# Side-chain replacements in a nanobody directed at a DUF4176 protein

A tyrosine in one strand of the target lies at the heart of the site, offering both an aromatic face for packing and a hydroxyl for hydrogen bonding. The target is a DUF4176 domain-containing protein from Bacilli, possibly a single domain of it, and the binder is a 121-residue nanobody, numbered sequentially rather than by an antibody scheme. Every structure and outcome here is a computed view of the interface, not a laboratory measurement.

Target sequence: MEILPIGSVVQLKNGDIKLMILNRAPLYNQDGVIGYFDYSACIYPAGKIEDQVYFFNNENIEKIYFKGYVDDQEKLFQEQYEEKIKNIQYPKFKVENE

Starting nanobody: QVQLQESGGGVVGPGGSLRLACAFSGRTDRIFPMAWFRQTPGEERDFVAAIILSFGITSYGDFVEGRFTITRDNAKNTVNLQMNFLKPEDTADYYCAARTRKTIGLRYSYWGQGTQVTVSS

Folding the sequences together gives this model.
């Protein structure tokens, strides 16, 4: 599945709030173990208020309301991302159900 | 660490009102999104209301239908739930919950012990 562009607006499974994607492959430090998620996001439409961010993966998305802007720079980013993620040395974290 | 303590539960007749309070303490910052949930024995928790503190943005479960209002009192370090036009089906344990600044999924990491609301016919 292709990675969503930043600025995409989504809703997670079992959620009723909308989130806007800020980062792809953000790192997360969970009790000294560094791993990554597919995305970090802020709440839509309020934005990133006081550093509140939400971390999740493609499989956690229920609905995509809007796909972000894609130009030649974004296409190049996605090509580089595909290569980088194949060799990533960090474990991918999961959002545990419930 | 954040500690949450609910109060204000009790017994009320149908159509009555109650005001629940959630006092929070510990290493809090003012950016913790907070919510109320409710639960009857043997059932899953139901979302009641949430507040995002910086803008006062609120959301409510469908069953609330305008009867409840969530607010924050910064002077008292409480998040309150005003409950009006109560029905017998509102009988439940009501829980306060809070998220961390960096949230995995939509998880609430902190929970209070609950306060009982009983609406007797």
């Amino acid at each position: 599945m292709e990675i969503l562009p930043i600025g995409s607006v989504v809703q997670l499974k079992n959620g009723d709030i909308k989130l806007m994607i800020l980062n792809r492959a953000p790192l997360y430090n969970q009790d000294g173990v560094i791993g990554y998620f597919d995305y970090s996001a802020c709440i839509y439409p309020a934005g990133k208020i006081e550093d509140q961010v939400y971390f999740f993966n493609n499989e956690n998305i229920e609905k995509i309301y809007f796909k972000g802007y894609v130009d030649d720079q974004e296409k190049l980013f996605q090509e580089q991302y595909e290569e980088k993620i194949k060799n990533i040395q960090y474990p991918k974290f999961k959002v545990e159900n419930e | 660490q954040v500690q949450l303590q609910e109060s204000g539960g009790g017994v009320v007749g149908p159509g009555g009102s109650l005001r629940l309070a959630c006092a929070f303490s510990g290493r809090t910052d003012r950016i913790f999104p907070m919510a109320w949930f409710r639960q009857t024995p043997g059932e899953e928790r139901d979302f009641v209301a949430a507040i995002i503190l910086s803008f006062g943005i609120t959301s409510y479960g469908d069953f609330v239908e305008g009867r409840f209002t969530i607010t924050r009192d910064n002077a008292k370090n409480t998040v309150n739930l005003q409950m009006n036009f109560l029905k017998p089906e509102d009988t439940a344990d009501y829980y306060c919950a809070a998220r961390t600044r960096k949230t995995i999924g939509l998880r609430y990491s902190y929970w209070g012990q609950g306060t009982q609301v009983t609406v007797s016919s």

Each step is compared with the reference, meaning the best design so far.

## 1. p.Pro33Val

In the starting design, Pro33 of CDR1 rests against target Gln52. The predicted effect of p.Pro33Val on binding is strongly detrimental, and the reference stands. The variant has no reliable pose. Proline restricts the backbone, and this particular binding arrangement may depend on that restraint.

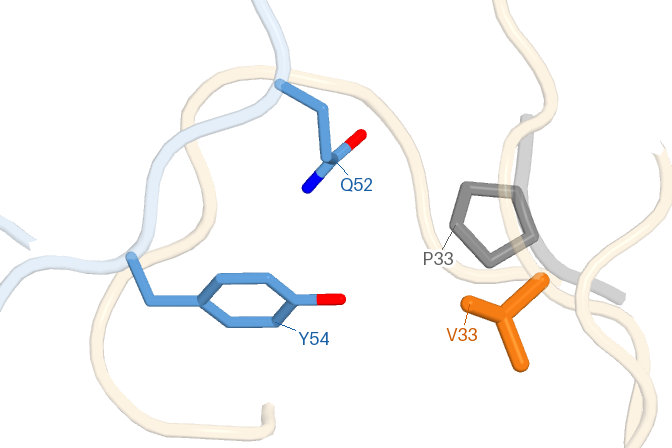
p.Pro33Val near target Gln52 and Tyr54, with the old side chain gray, the new one orange and target residues blue. These views use one predicted model apiece and draw its polar contacts as dashes; the text follows the consensus of the predictions, so the two can differ.

## 2. p.Ile52Val

The replacement p.Ile52Val shortens a CDR2 side chain that lies against target Ile43. According to the prediction, the variant binds about as well as the reference, and it is not retained. Valine still reaches Ile43, so the extra carbon appears dispensable.

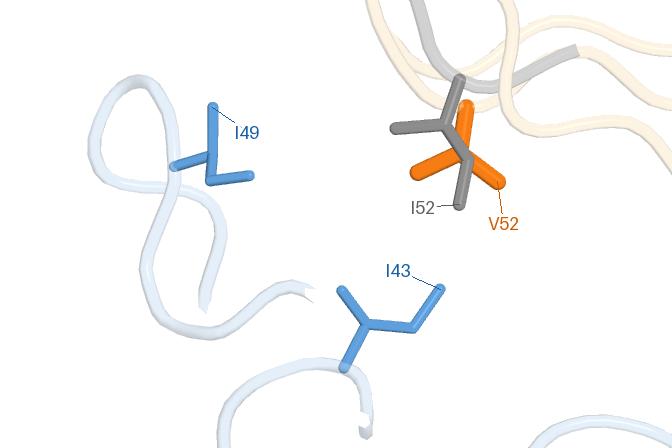
p.Ile52Val with target Ile43 and Ile49.

## 3. p.Ser54Ala + p.Thr103Gln + p.Gly105Asn + p.Leu106Gln

Let us consider four replacements together. In CDR2, Ser54 hydrogen-bonds to target Glu50. In CDR3, Thr103 bonds to target Gln52, touches Tyr54 and pairs its backbone with Val53 and Phe55. Binder Gly105 also pairs with the target's Phe55 backbone, while Leu106 contacts target Leu12, Gly15, Ile17 and Tyr54. The combination is predicted to help binding and becomes the reference.

The pose shifts, and much of the original backbone bonding disappears. Ala54 has no persistent partner, Gln103 makes a backbone hydrogen bond with target Gln52, and Asn105 only grazes Tyr54. Gln106 lies against target Gly15 and Tyr54 and hydrogen-bonds to Asp16 and to the backbone of Asp16 and Ile17. Binder Phe32 gains target Ile43 and Ile49, and framework Phe47 gains Asp16. A glutamine amide plausibly suits the polar target loop, but no single replacement can take the credit.

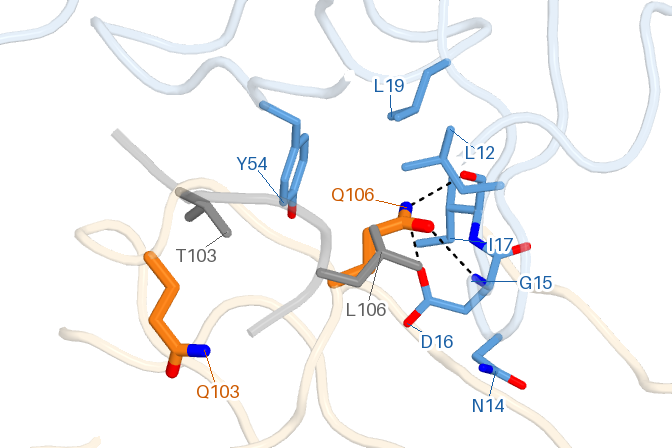
p.Thr103Gln + p.Leu106Gln, with target residues including Gly15, Asp16, Ile17 and Tyr54.

## 4. p.Ile104Ala

Ile104 of CDR3 now sits against target Tyr28, Phe37 and Phe55, and its backbone bonds to that of Phe55. The predicted effect of p.Ile104Ala is severely detrimental, so isoleucine stays. No dependable pose emerges, probably because a methyl group cannot cover three aromatic rings.

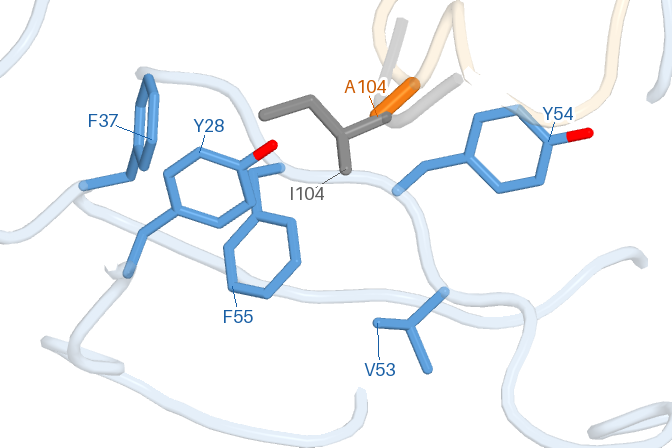
p.Ile104Ala beside target Tyr28, Phe37 and Phe55.

## 5. p.Ile104Val

With p.Ile104Val, the side chain facing those rings loses just one carbon. According to the prediction, this variant binds far worse than the reference and is discarded. Val104 retains only target Tyr28 and loses the backbone bond. Binder Asn105 picks up target Val95, but Phe32 leaves Ile43 and Ile49. Isoleucine's full reach may help seat the whole loop.

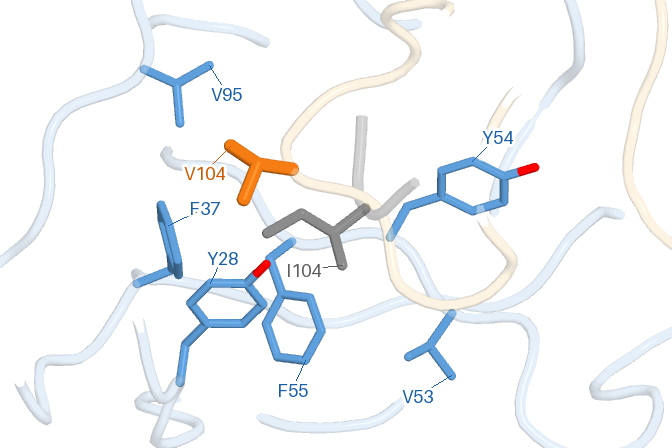
p.Ile104Val with target Tyr28, Phe37, Phe55 and Val95.

## 6. p.Ile104Met

We turn to p.Ile104Met, which offers the same aromatic cluster a longer, unbranched chain. It is expected to hurt binding and is not kept. Met104 preserves all three ring contacts and the backbone bond, but binder Phe32 loses target Ile43 and Ile49, and binder Ile52 loses Ile43. New contacts, from binder Ala50 to target Ile17 and from binder Asp62 to target Lys63 and Tyr65, apparently do not compensate. The flexible chain may hold the nanobody at a less suitable angle.

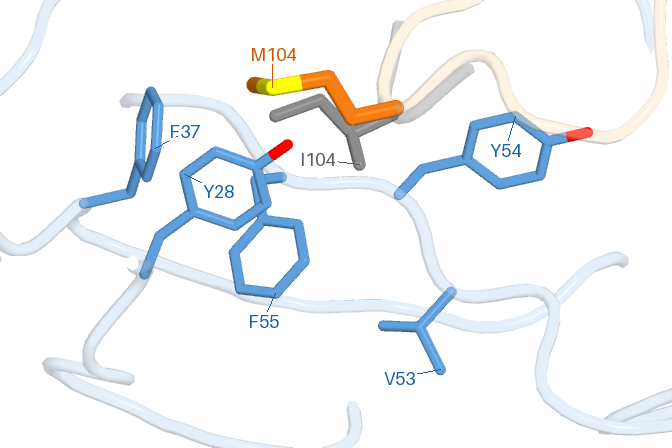
p.Ile104Met against target Tyr28, Phe37 and Phe55.

## 7. p.Gln106Lys

Gln106 of CDR3 hydrogen-bonds to target Asp16 and Ile17 and touches Gly15 and Tyr54. The computed effect of p.Gln106Lys is strongly detrimental, leaving the reference unchanged. The variant cannot be placed with confidence. Although lysine complements the charge of Asp16, it cannot both donate and accept hydrogen bonds as an amide does, which may matter more.

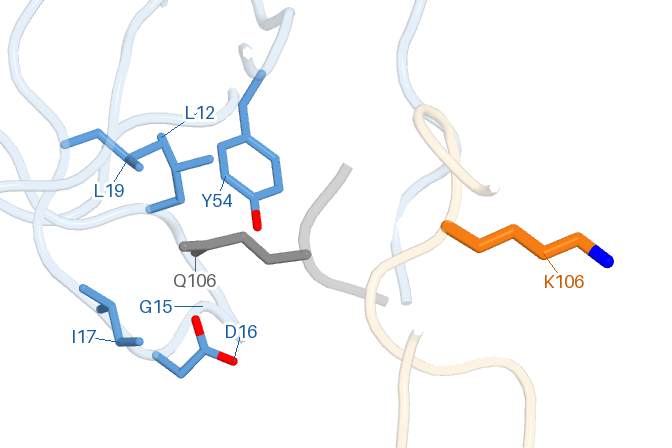
p.Gln106Lys laid onto the reference pose, near target Gly15, Asp16, Ile17 and Tyr54.

## 8. p.Gln106Leu

The replacement p.Gln106Leu restores the starting residue in place of the amide that bonds to the target's Asp16 loop. According to the prediction, the variant binds much worse than the reference and is dropped. It yields no reliable pose. Leucine is accommodated in the starting arrangement, so the need for glutamine seems to arise alongside the other replacements of step 3.

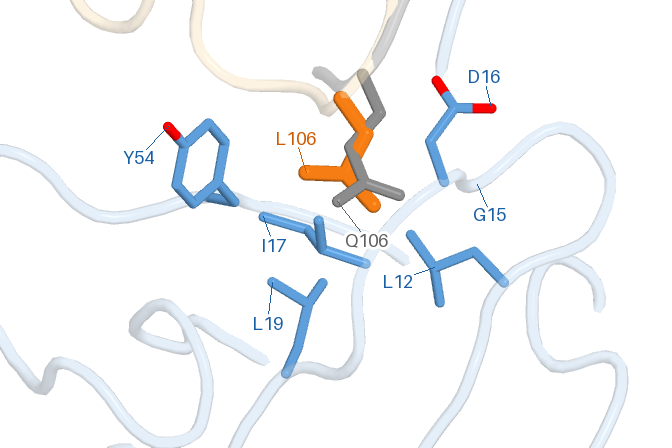
p.Gln106Leu with target Leu12, Gly15, Asp16, Ile17 and Tyr54.

## 9. p.Arg99Leu

Consider p.Arg99Leu in CDR3, where arginine forms a salt bridge with target Asp16 and both touches and hydrogen-bonds to Tyr54. It is predicted to hurt binding greatly, and arginine remains. No convincing pose is found. Leucine might pack against a ring, but it offers neither charge nor hydrogen-bond donors to link these two residues.

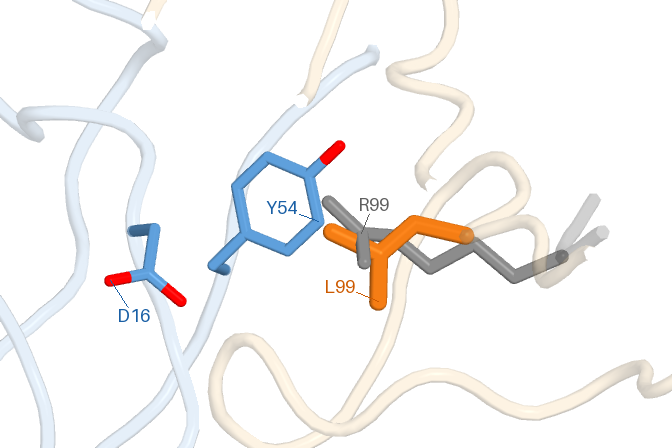
p.Arg99Leu beside target Asp16 and Tyr54.

## 10. p.Ile104Thr

The replacement p.Ile104Thr puts a small, polar, branched residue where isoleucine meets the three target rings. Its predicted effect is detrimental, and it is not adopted. Thr104 keeps target Tyr28, Phe55 and the backbone bond but misses Phe37, consistent with insufficient reach. It fares less badly than the similarly sized valine, so hydrophobicity alone cannot account for the preference here.

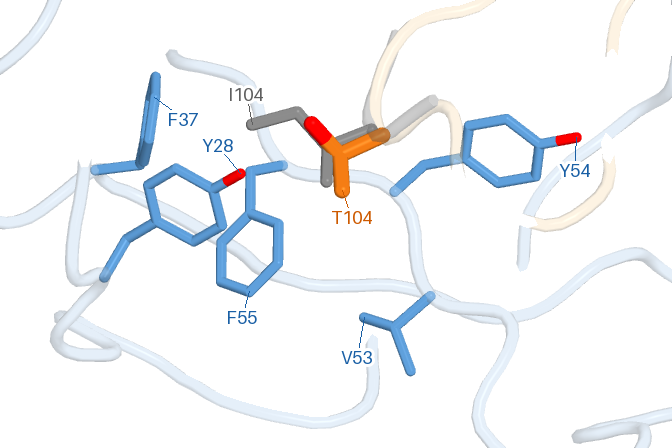
p.Ile104Thr with target Tyr28, Phe37 and Phe55.

## 11. p.Gln106Pro

With p.Gln106Pro, a ring replaces the side chain bonded to target Asp16 and Ile17. According to the prediction, the variant binds far worse, and the reference is unchanged. Its pose is unresolved. Like lysine and leucine, proline lacks the side-chain amide, and it may also distort CDR3.

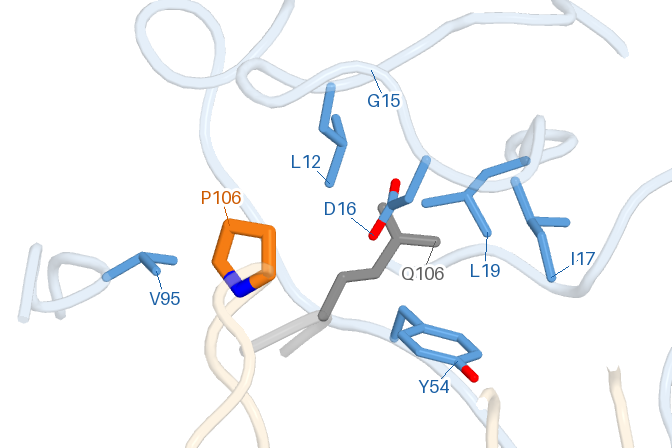
p.Gln106Pro near target Gly15, Asp16, Ile17 and Tyr54.

## 12. p.Ile52Val

Let us examine p.Ile52Val in the current reference, where Ile52 touches target Ile17 as well as Ile43. It is predicted to help binding and is carried forward. Valine keeps both partners, so the contacts do not explain the gain. Given the neutral result in step 2, the smaller residue may simply fit the shifted pose better.

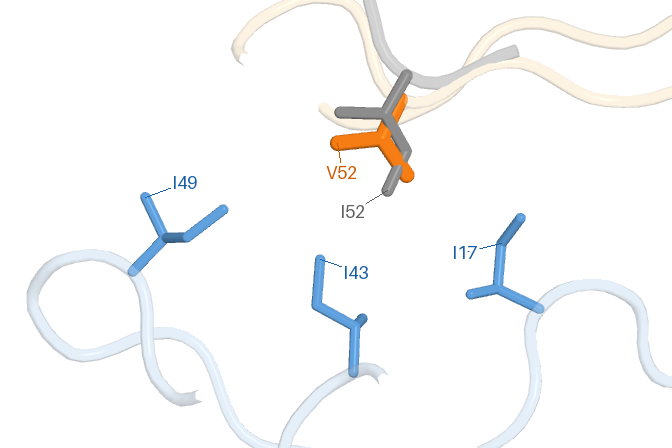
p.Ile52Val with target Ile17, Ile43 and Ile49.

## 13. p.Tyr108His

Tyr108 of CDR3 lies against target Asp16 and hydrogen-bonds to it. The predicted effect of p.Tyr108His is severely detrimental, so tyrosine is retained. The variant has no trustworthy pose. Histidine can donate a hydrogen bond, but it probably falls short of where the tyrosine hydroxyl meets the aspartate.

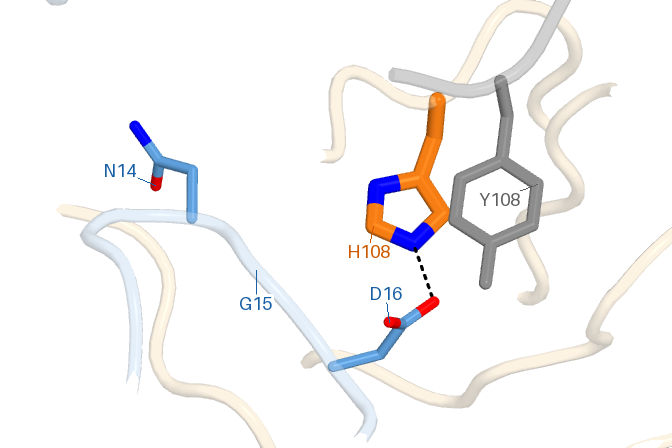
p.Tyr108His beside target Asn14, Gly15 and Asp16.

## 14. p.Phe32Leu + p.Arg99Gly + p.Ile104Val + p.Gln106Leu

Phe32 of CDR1 contacts target Ile43, Ile49, Gln52 and Tyr54. It is replaced together with Arg99 and Gln106, both partners of target Asp16 and Tyr54, and Ile104, which faces the aromatic cluster. According to the prediction, the variant binds far worse than the reference and is set aside. No confident placement results. The replacements at 104 and 106 are each damaging alone in earlier steps, so nothing separate can be concluded about those at 32 and 99.

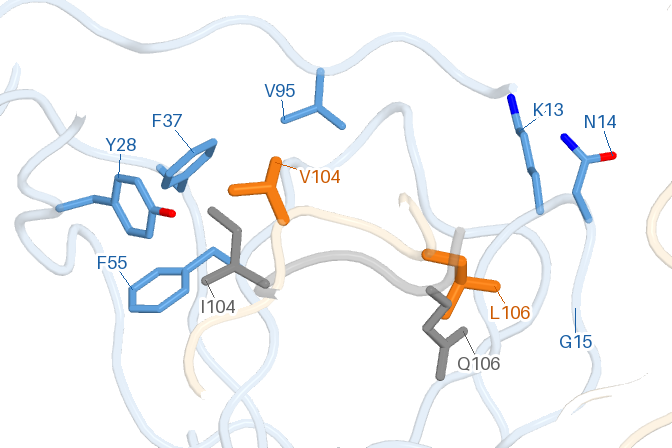
p.Ile104Val + p.Gln106Leu, with target residues including Gly15, Tyr28, Phe37 and Phe55.

## 15. p.Pro33Val

We next consider p.Pro33Val in a reference where Pro33 has no persistent target contact. It is expected to help binding, and the variant becomes the reference. Val33 only brushes target Tyr54, which hardly explains the gain. The contrast with step 1 suggests that proline's restraint suits the original pose, whereas valine may let CDR1 settle better in the shifted one.

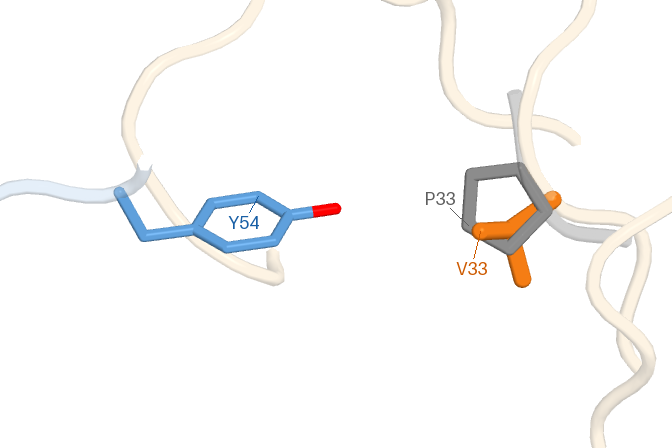
p.Pro33Val near target Tyr54.

## 16. p.Val33Asn

The replacement p.Val33Asn makes polar the side chain that brushes target Tyr54. Its computed effect on binding is detrimental, and valine stays. Asn33 makes only a glancing contact with target Ile17. Binder Ala50 moves from target Asp16 to Ile17, Lys102 gains a backbone bond with Gln52, and Gln106 reaches Leu19. Meanwhile, binder Val52 loses target Ile17 and binder Phe55 loses Ala46. A polar group here may unsettle the neighboring CDR2 packing.

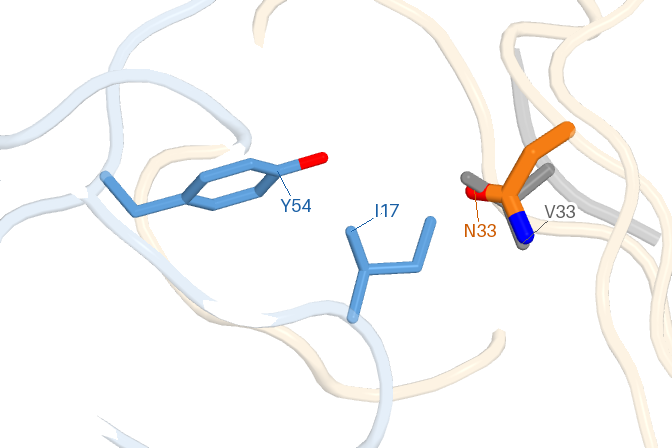
p.Val33Asn with target Ile17 and Tyr54.

## The resulting design and what the target favors

The best design is that of step 15, carrying p.Pro33Val + p.Ile52Val + p.Ser54Ala + p.Thr103Gln + p.Gly105Asn + p.Leu106Gln. It is predicted to bind far better than the starting nanobody, and its interface is modelled with confidence.

Final nanobody: QVQLQESGGGVVGPGGSLRLACAFSGRTDRIFVMAWFRQTPGEERDFVAAIVLAFGITSYGDFVEGRFTITRDNAKNTVNLQMNFLKPEDTADYYCAARTRKQINQRYSYWGQGTQVTVSS

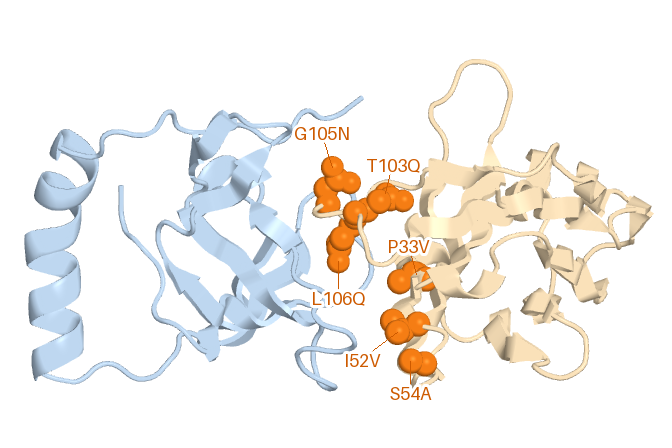
The final complex, with the target pale blue, the binder pale orange and side chains that differ from the start as orange spheres.

The predictions favor an interface carried by two CDR3 features. The first is a polar network around target Asp16 and Tyr54, with arginine at binder position 99, glutamine at 106 and tyrosine at 108. The second is isoleucine at 104, whose length and branching appear to suit target Tyr28, Phe37 and Phe55. Around these, binder Phe32, Val52, Phe55 and Ile57 cover the largely nonpolar surface of target Ile17, Ile43, Pro45, Ala46 and Ile49, although among them only position 52 is tested alone.

In this pose, the predictions favor valine at 33 and 52, a preference absent from the starting design. They disfavor a polar asparagine at 33, a shorter or unbranched residue at 104, and any loss of the charge at 99, the amide at 106 or the long hydrogen-bond donor at 108.